# Substitutions in a nanobody against a Pseudomonas graminis DUF1652 protein

The starting design was a nanobody (VHH) modelled against a DUF1652 domain-containing protein from Pseudomonas graminis.

Target sequence: MISTLELRHIIESSFLPQKCICTVNSVGTMTIQLMNPSTNQVDLTVPGIPISSLITMRAVADLVAQVREEHRLVLLSQRDSSSPLNSQG

Starting nanobody: QVQLVESGGGLVQAGGSLRLSCAASGFTFSRSTFWWYRQAPGKEREWVAAIRTVLGITWYADSVKGRFTISRDNAKNTVYLQMNSLKPEDTAVYYCNVHFVGRGNRVEEYWGQGTQVTVSA

Folding the sequences together gives this model.
């Protein structure tokens, strides 16, 4: 069994060099935040992850892969949003 | 206004199947984490299954693995729980729960009102 501290460290380390902040509330629900390396602002927040479900390294790896893909989708959407016609014009 | 409305509960014989639905509105469904919980009389509420709606990763409690399947339909803003091979110990009120990012980058959590599932011997 992975301790909560070890779990947070494993997940946070999986995103290096990008800063990742894992928080776990008192009822065992994890929120993962990925920070933009240039601005240190939040790129993605993934809430509501059951830590009791993260009992194997495979489960952790699957979660990390999901978060990476969500982050990629958000970055694509931010590129579209950061150049709205009205903001450019 | 956030709403979660569960449906599909009922009475079923052991070995039977039911499909629960959780219809959602008032937030961005496709970027959310949904849970099914259940609570039997005199017992603590326990989680059953969860799904992250973005790409559909799922998690299951050991007691239901292989029998229950959580899924979502992003076009209908609905999460489902397909319950097969039901046992009397699955009898409970089943609750839909959601976490999402709201205004101010705040994590929000909401619960539905529940739907009764009763499995007779």
């Amino acid at each position: 069994m992975i301790s909560t501290l070890e779990l947070r460290h494993i997940i946070e380390s999986s995103f290096l060099p990008q800063k990742c902040i894992c928080t776990v509330n008192s009822v065992g629900t994890m929120t993962i935040q990925l920070m933009n390396p240039s601005t240190n602002q939040v790129d993605l927040t993934v809430p509501g992850i059951p830590i009791s479900s993260l009992i194997t390294m495979r489960a952790v790896a699957d979660l990390v892969a999901q978060v990476r893909e969500e982050h990629r989708l958000v970055l694509l959407s931010q590129r579209d949003s950061s150049s709205p016609l009205n903001s450019q014009g | 206004q956030v709403q979660l409305v569960e449906s599909g509960g009922g009475l079923v014989q052991a070995g039977g199947s039911l499909r629960l639905s959780c219809a959602a509105s008032g937030f961005t469904f496709s970027r959310s984490t949904f849970w099914w919980y259940r609570q039997a009389p005199g017992k603590e509420r326990e989680w059953v299954a969860a799904i992250r709606t973005v790409l559909g990763i799922t998690w299951y409690a050991d007691s239901v693995k292989g029998r229950f399947t959580i899924s979502r339909d992003n076009a209908k803003n609905t999460v489902y729980l397909q319950m097969n091979s039901l046992k009397p110990e699955d009898t409970a009120v089943y609750y839909c729960n959601v976490h999402f990012v709201g205004r101010g980058n705040r994590v929000e959590e909401y619960w539905g009102q529940g739907t009764q599932v009763t499995v007779s011997a």

All structures and binding effects described here were computed, and none was measured. Residues are numbered sequentially along each chain, not by an antibody scheme.

The nanobody straddled a target strand and a neighboring helix. In CDR1, Thr33 and Trp35 hydrogen-bonded to the strand's backbone at Pro47 and Gly48, respectively, while His99, Val101 and Val107 of CDR3 gathered around target Pro47. CDR2 covered the helix from Asp62 to Glu70, with binder Arg52 forming a salt bridge to Glu70. Binder Trp47, Ala50 and Trp59 met the target between Ile49 and Ser53.

## Contacts along the strand and helix

The first step, R52L, replaced the binder arginine that lay against target Val46 and paired with Glu70. The variant was expected to be a much weaker binder than the starting design and was discarded. It could not be placed reliably on the target. Leucine is shorter and uncharged, so loss of the salt bridge was a plausible cause.

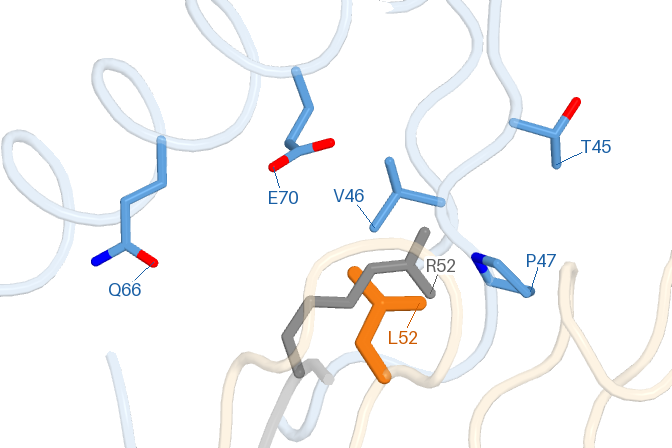
R52L is shown with target Thr45, Val46, Pro47, Gln66 and Glu70, with the old side chain in gray, the new one in orange and target residues in blue. These views use one predicted model apiece and draw its polar contacts as dashes; the discussion ignores those that don't recur across predictions.

In CDR3, V107F put an aromatic ring in place of a valine resting on target Pro47. This was expected to reduce affinity greatly and was not kept. No dependable binding geometry emerged, leaving crowding by the larger side chain as only a possible explanation.

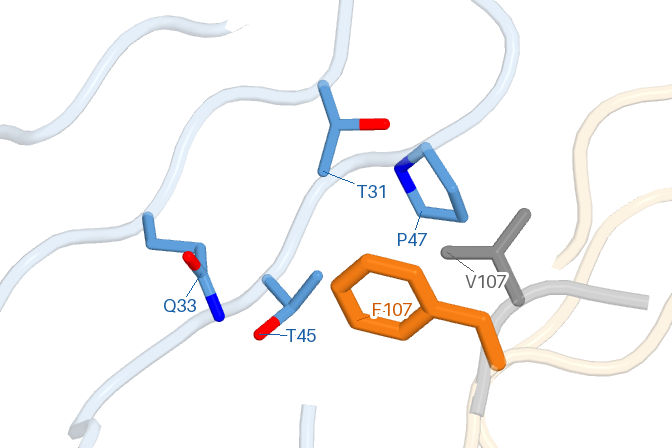
V107F is shown beside target Thr31, Gln33, Thr45 and Pro47.

G56S added a small side chain in CDR2, where glycine had only grazed target Gln66. The substitution was expected to hurt, so glycine stayed. Serine made no lasting contact with the target, and the contacts offered little explanation. Glycine may have allowed a loop conformation that serine adopts less easily.

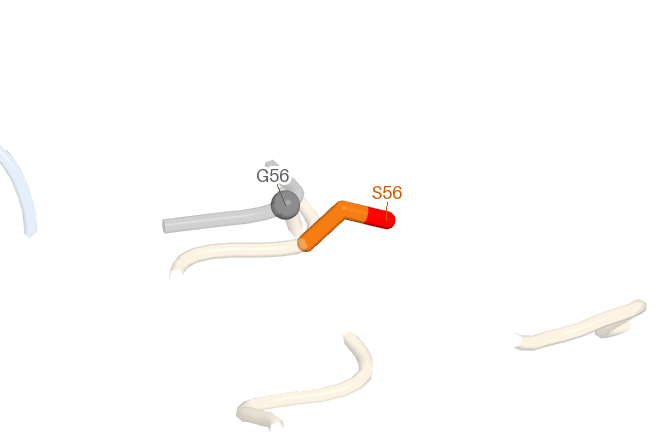
G56S is shown with no target residue near enough to be drawn.

T33S removed a methyl group from the binder threonine that bonded to the backbone of target Pro47 and touched Gly48. A weaker binder was expected, and the starting design remained the running best. Serine preserved both interactions, although framework Trp47 lost its hydrogen bond to target Ser52. Threonine's branch may have helped fill the site and hold the hydroxyl in place.

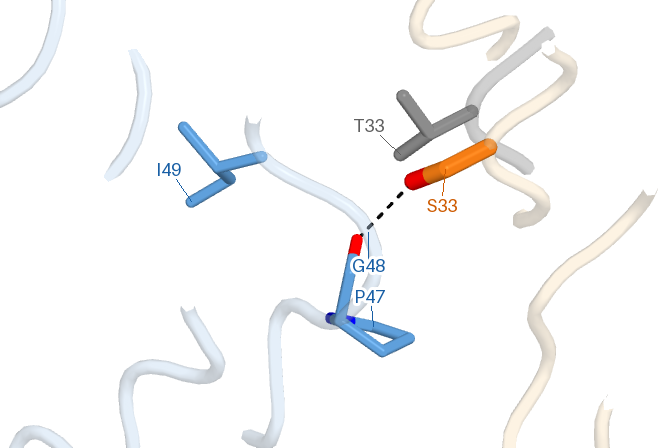
T33S is shown against target Pro47, Gly48 and Ile49.

The next step was V54F/R106E. Binder Val54 had touched target Glu70, whereas Arg106 had no persistent partner on the target. Together the substitutions were expected to enhance affinity, and both entered the running best. Phe54 reached target Leu73 as well as Glu70, while Glu106 stayed unengaged. Binder Arg52 lost its close packing against Glu70 but kept the salt bridge. Added hydrophobic contact with the helix was a likely contributor, though its effect could not be separated from the charge reversal.

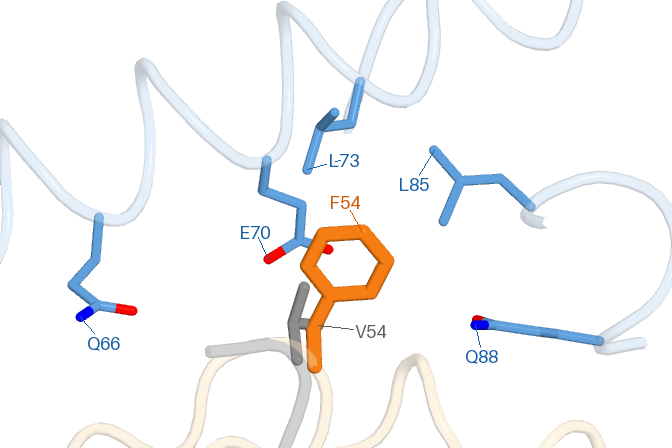
V54F is shown with target Gln66, Glu70, Leu73, Leu85 and Gln88.

## The strand around target Gly48

W35H reduced the size of a CDR1 ring that had hydrogen-bonded to the backbone of target Gly48 and pressed against Gly48 and Pro50. It was expected to help and was carried forward. Histidine retained the hydrogen bond and the Pro50 contact but gave up packing against Gly48, and binder Trp59 lost contact with target Ile49. Both rings can donate a hydrogen bond from an NH group, and the smaller one may have done so with less crowding.

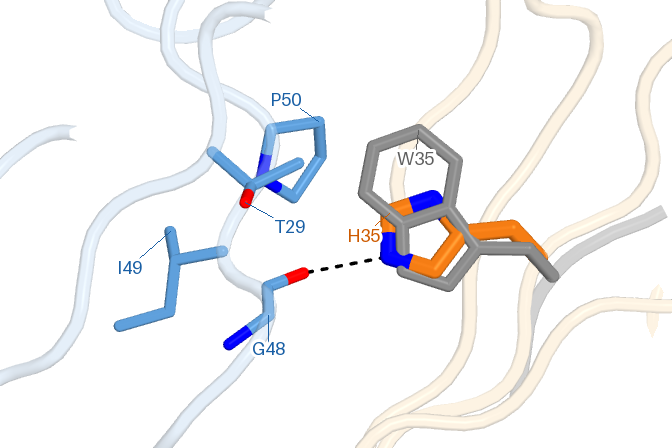
W35H is shown next to target Thr29, Gly48, Ile49 and Pro50.

H99P replaced a CDR3 histidine that by then touched target Thr29, Pro47 and Gly48. The result was expected to be a far weaker binder than the running best, and histidine was retained. Proline reached only Pro47, while binder His35 shifted its packing from target Pro50 to Gly48. The penalty probably reflected poorer coverage of the target, perhaps compounded by proline's restriction of the backbone at the base of CDR3.

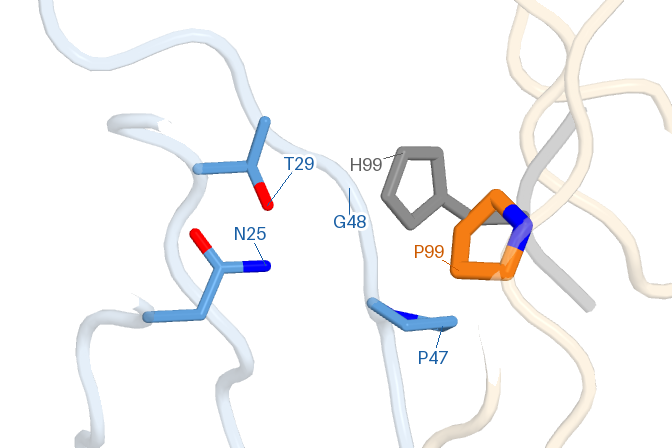
H99P is shown with target Asn25, Thr29, Pro47 and Gly48.

## CDR2 against the helix

F54A/L55G trimmed adjacent binder side chains, the first of which had covered target Glu70 and Leu73, and the second Gln66 and Glu69. The pair was expected to reduce affinity and was dropped. Ala54 kept only the Glu70 contact, and Gly55 merely brushed Gln66 and Glu70. Binder Arg52 and Trp59 picked up target Ile49, which apparently did not make up for the lost coverage of the helix. Neither substitution was tested alone.

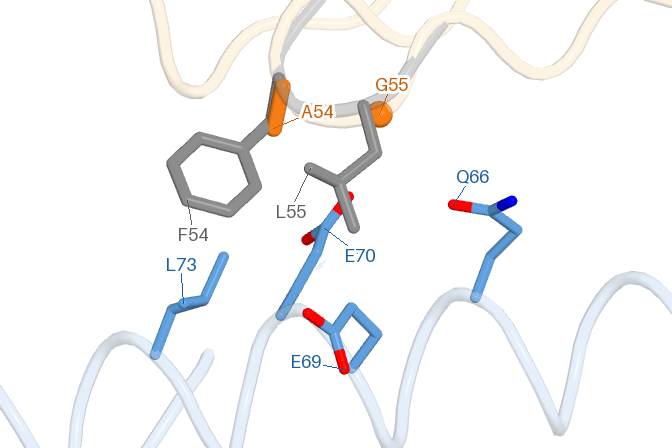
F54A/L55G is shown along target Gln66, Glu69, Glu70 and Leu73.

Binder Ile57 lay against target Asp62 and Gln66, and I57M exchanged it for a longer, unbranched side chain. This design was expected to be a stronger binder and became the running best. Methionine kept those contacts and added target Leu63, while binder Arg52 regained its packing against Glu70. The flexible chain probably reached a hydrophobic part of the helix that isoleucine could not.

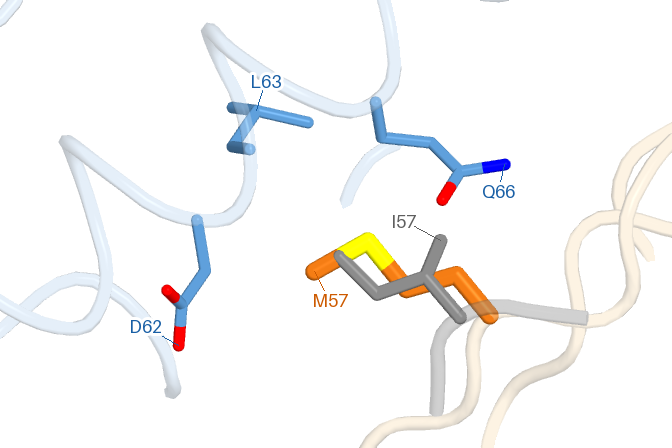
I57M is shown beside target Asp62, Leu63 and Gln66.

R52F/V107L altered both the binder arginine that engaged target Val46 and Glu70 and the binder valine on target Pro47. The combination was expected to hurt, and neither substitution was adopted. Phe52 spread across target Leu44, Val46, Pro47 and Glu70 but could form no salt bridge, and Leu107 touched target Thr31 instead of Pro47. Binder Phe54 and Trp59 gained target Val74 and Ile49, respectively, whereas Met57 lost Asp62 and Leu63. The new nonpolar packing seemed not to repay these losses, although the cost could not be assigned to either substitution.

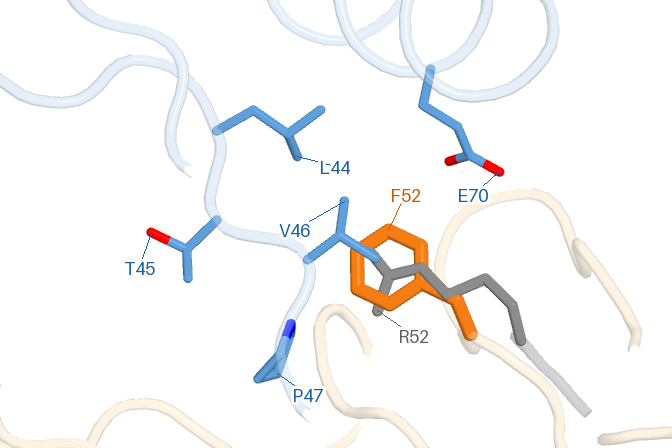
R52F is shown with target Leu44, Thr45, Val46, Pro47 and Glu70.

## The rim and center of the interface

S30D introduced a negative charge at a CDR1 position with no stable target contact. It was expected to leave affinity about the same, and the running best stood. Aspartate also found no steady partner, consistent with a position outside the working interface.

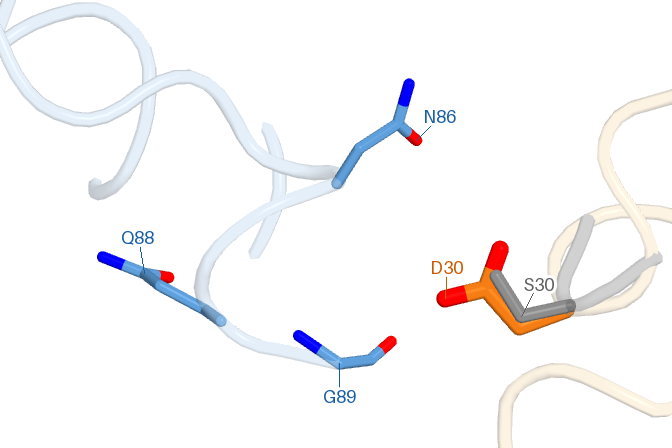
S30D is shown near target Asn86, Gln88 and Gly89.

T33G/R52K changed the binder threonine that bonded to target Pro47 and touched Gly48, along with the arginine that met target Val46 and Glu70. A much weaker binder was expected, and the pair was set aside. Gly33 made only glancing contact with the strand. Lys52 lay against Val46 and Pro47 and bonded to the Pro47 backbone, leaving target Glu70 to pair with binder Arg31. Binder Asn105 and Val107 gained target Val42 and Thr31, respectively, and binder Leu55 lost Leu73. Keeping a positive charge thus did not preserve the original salt bridge here, but removal of the threonine side chain may also have driven the outcome.

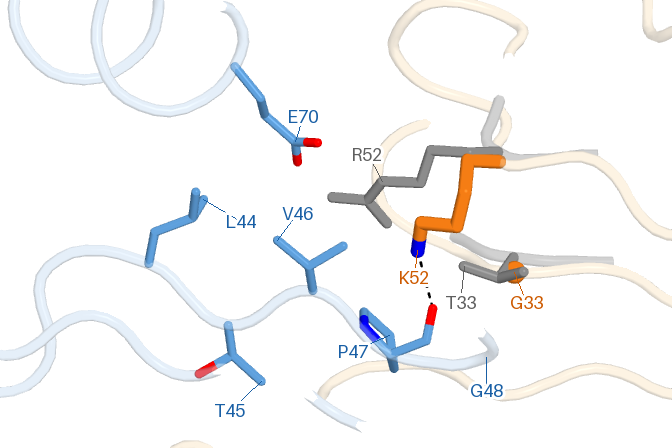
T33G/R52K is shown with target Leu44, Thr45, Val46, Pro47, Gly48 and Glu70.

In CDR3, N105L replaced an asparagine that only skimmed target Val42 and Thr45. The substitution was expected neither to help nor to hurt appreciably and was not carried forward. Leucine formed no sustained contact, suggesting that this part of the loop had no nearby surface on which to bury a hydrophobic group.

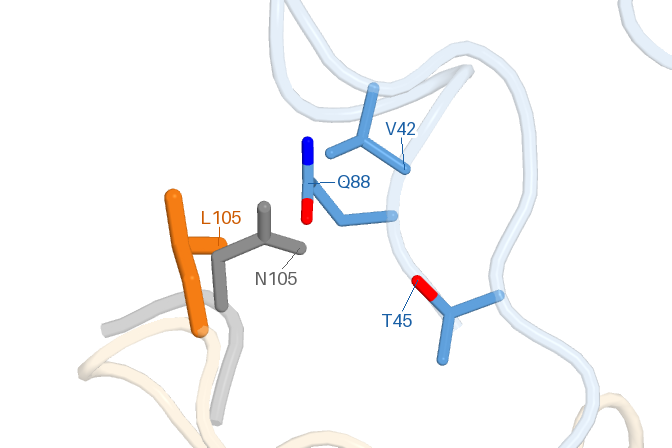
N105L is shown near target Val42, Thr45 and Gln88.

## The CDR1 and CDR2 face

F54W enlarged the binder ring lying on target Glu70 and Leu73. The variant was expected to bind about as well as the running best, which kept phenylalanine. Tryptophan extended to target Val74, and binder Trp59 regained target Ile49. Phenylalanine may already have covered the most useful part of this patch.

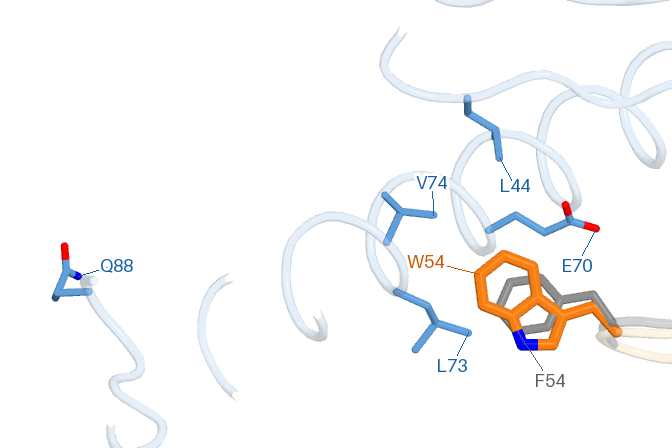
F54W is shown with target Leu44, Glu70, Leu73, Val74 and Gln88.

W59F made the opposite exchange at a binder position that rested on target Pro50 and Ser53. Little change in affinity was expected, and tryptophan stayed. Phenylalanine kept those contacts and added target Ile49, while binder Arg52 gained packing against Ile49 and lost it against Glu70. Either aromatic ring appeared adequate for this surface.

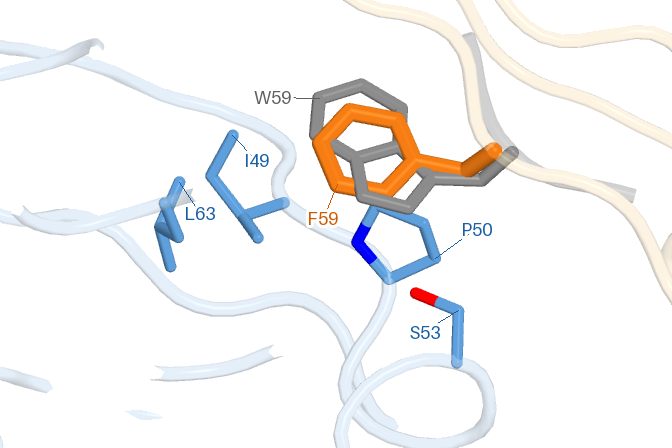
W59F is shown against target Ile49, Pro50, Ser53 and Leu63.

T33P placed proline where the binder threonine had bonded to the backbone of target Pro47 and touched Gly48. It was expected to reduce affinity sharply and was rejected. No reliable bound arrangement was obtained. Proline cannot donate that hydrogen bond and may also have distorted CDR1.

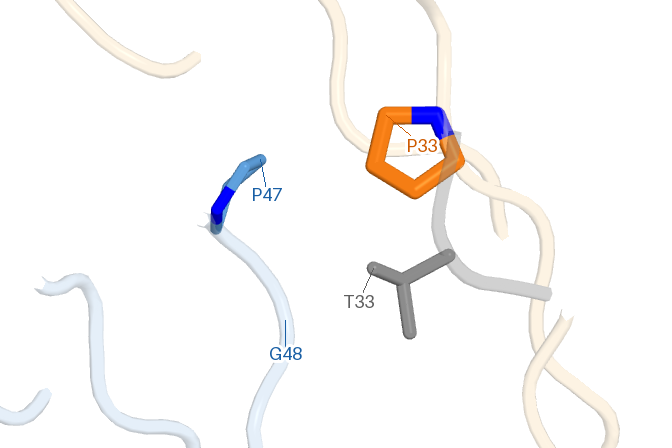
T33P is shown beside target Pro47 and Gly48.

## The interface as a whole

The best design overall carried W35H/V54F/I57M/R106E. It was expected to be a far stronger binder than the starting nanobody, and its interface was modelled with confidence.

Final nanobody: QVQLVESGGGLVQAGGSLRLSCAASGFTFSRSTFHWYRQAPGKEREWVAAIRTFLGMTWYADSVKGRFTISRDNAKNTVYLQMNSLKPEDTAVYYCNVHFVGRGNEVEEYWGQGTQVTVSA

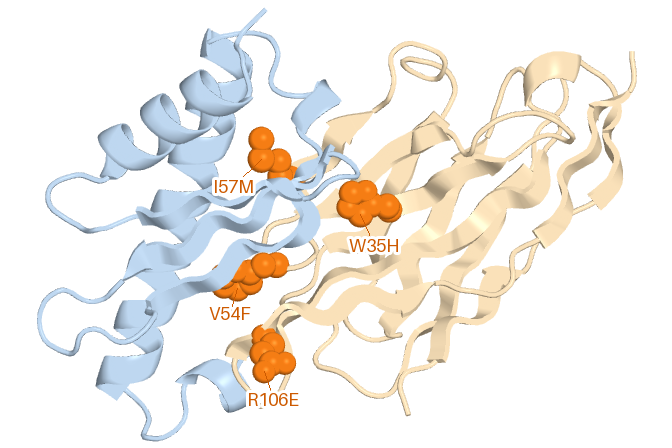
The final complex is shown with the target in pale blue, the binder in pale orange and the side chains changed by W35H/V54F/I57M/R106E as orange spheres.

Along the target strand, the predictions favored compact hydrogen-bond donors facing the backbone of Pro47 and Gly48: threonine over serine at binder position 33, and histidine over tryptophan at 35. They also favored keeping binder His99 and the small Val107 against target Pro47. Binder Arg52 linked the strand to the helix through its salt bridge with target Glu70, and every design lacking this arginine was expected to bind more weakly.

On the helix, the predictions favored hydrophobic side chains with enough reach. Binder Met57 extended to target Leu63, and an aromatic ring at 54 lay over Glu70 and Leu73 with binder Leu55 alongside, although support for positions 54 and 55 came largely from paired substitutions. Phenylalanine and tryptophan served about equally at binder positions 54 and 59, and the substitutions at 30 and 105 made little difference. The predictions argued against proline at 33 or 99, phenylalanine at 107, serine in place of Gly56, and shortening the side chains at 54 and 55 together.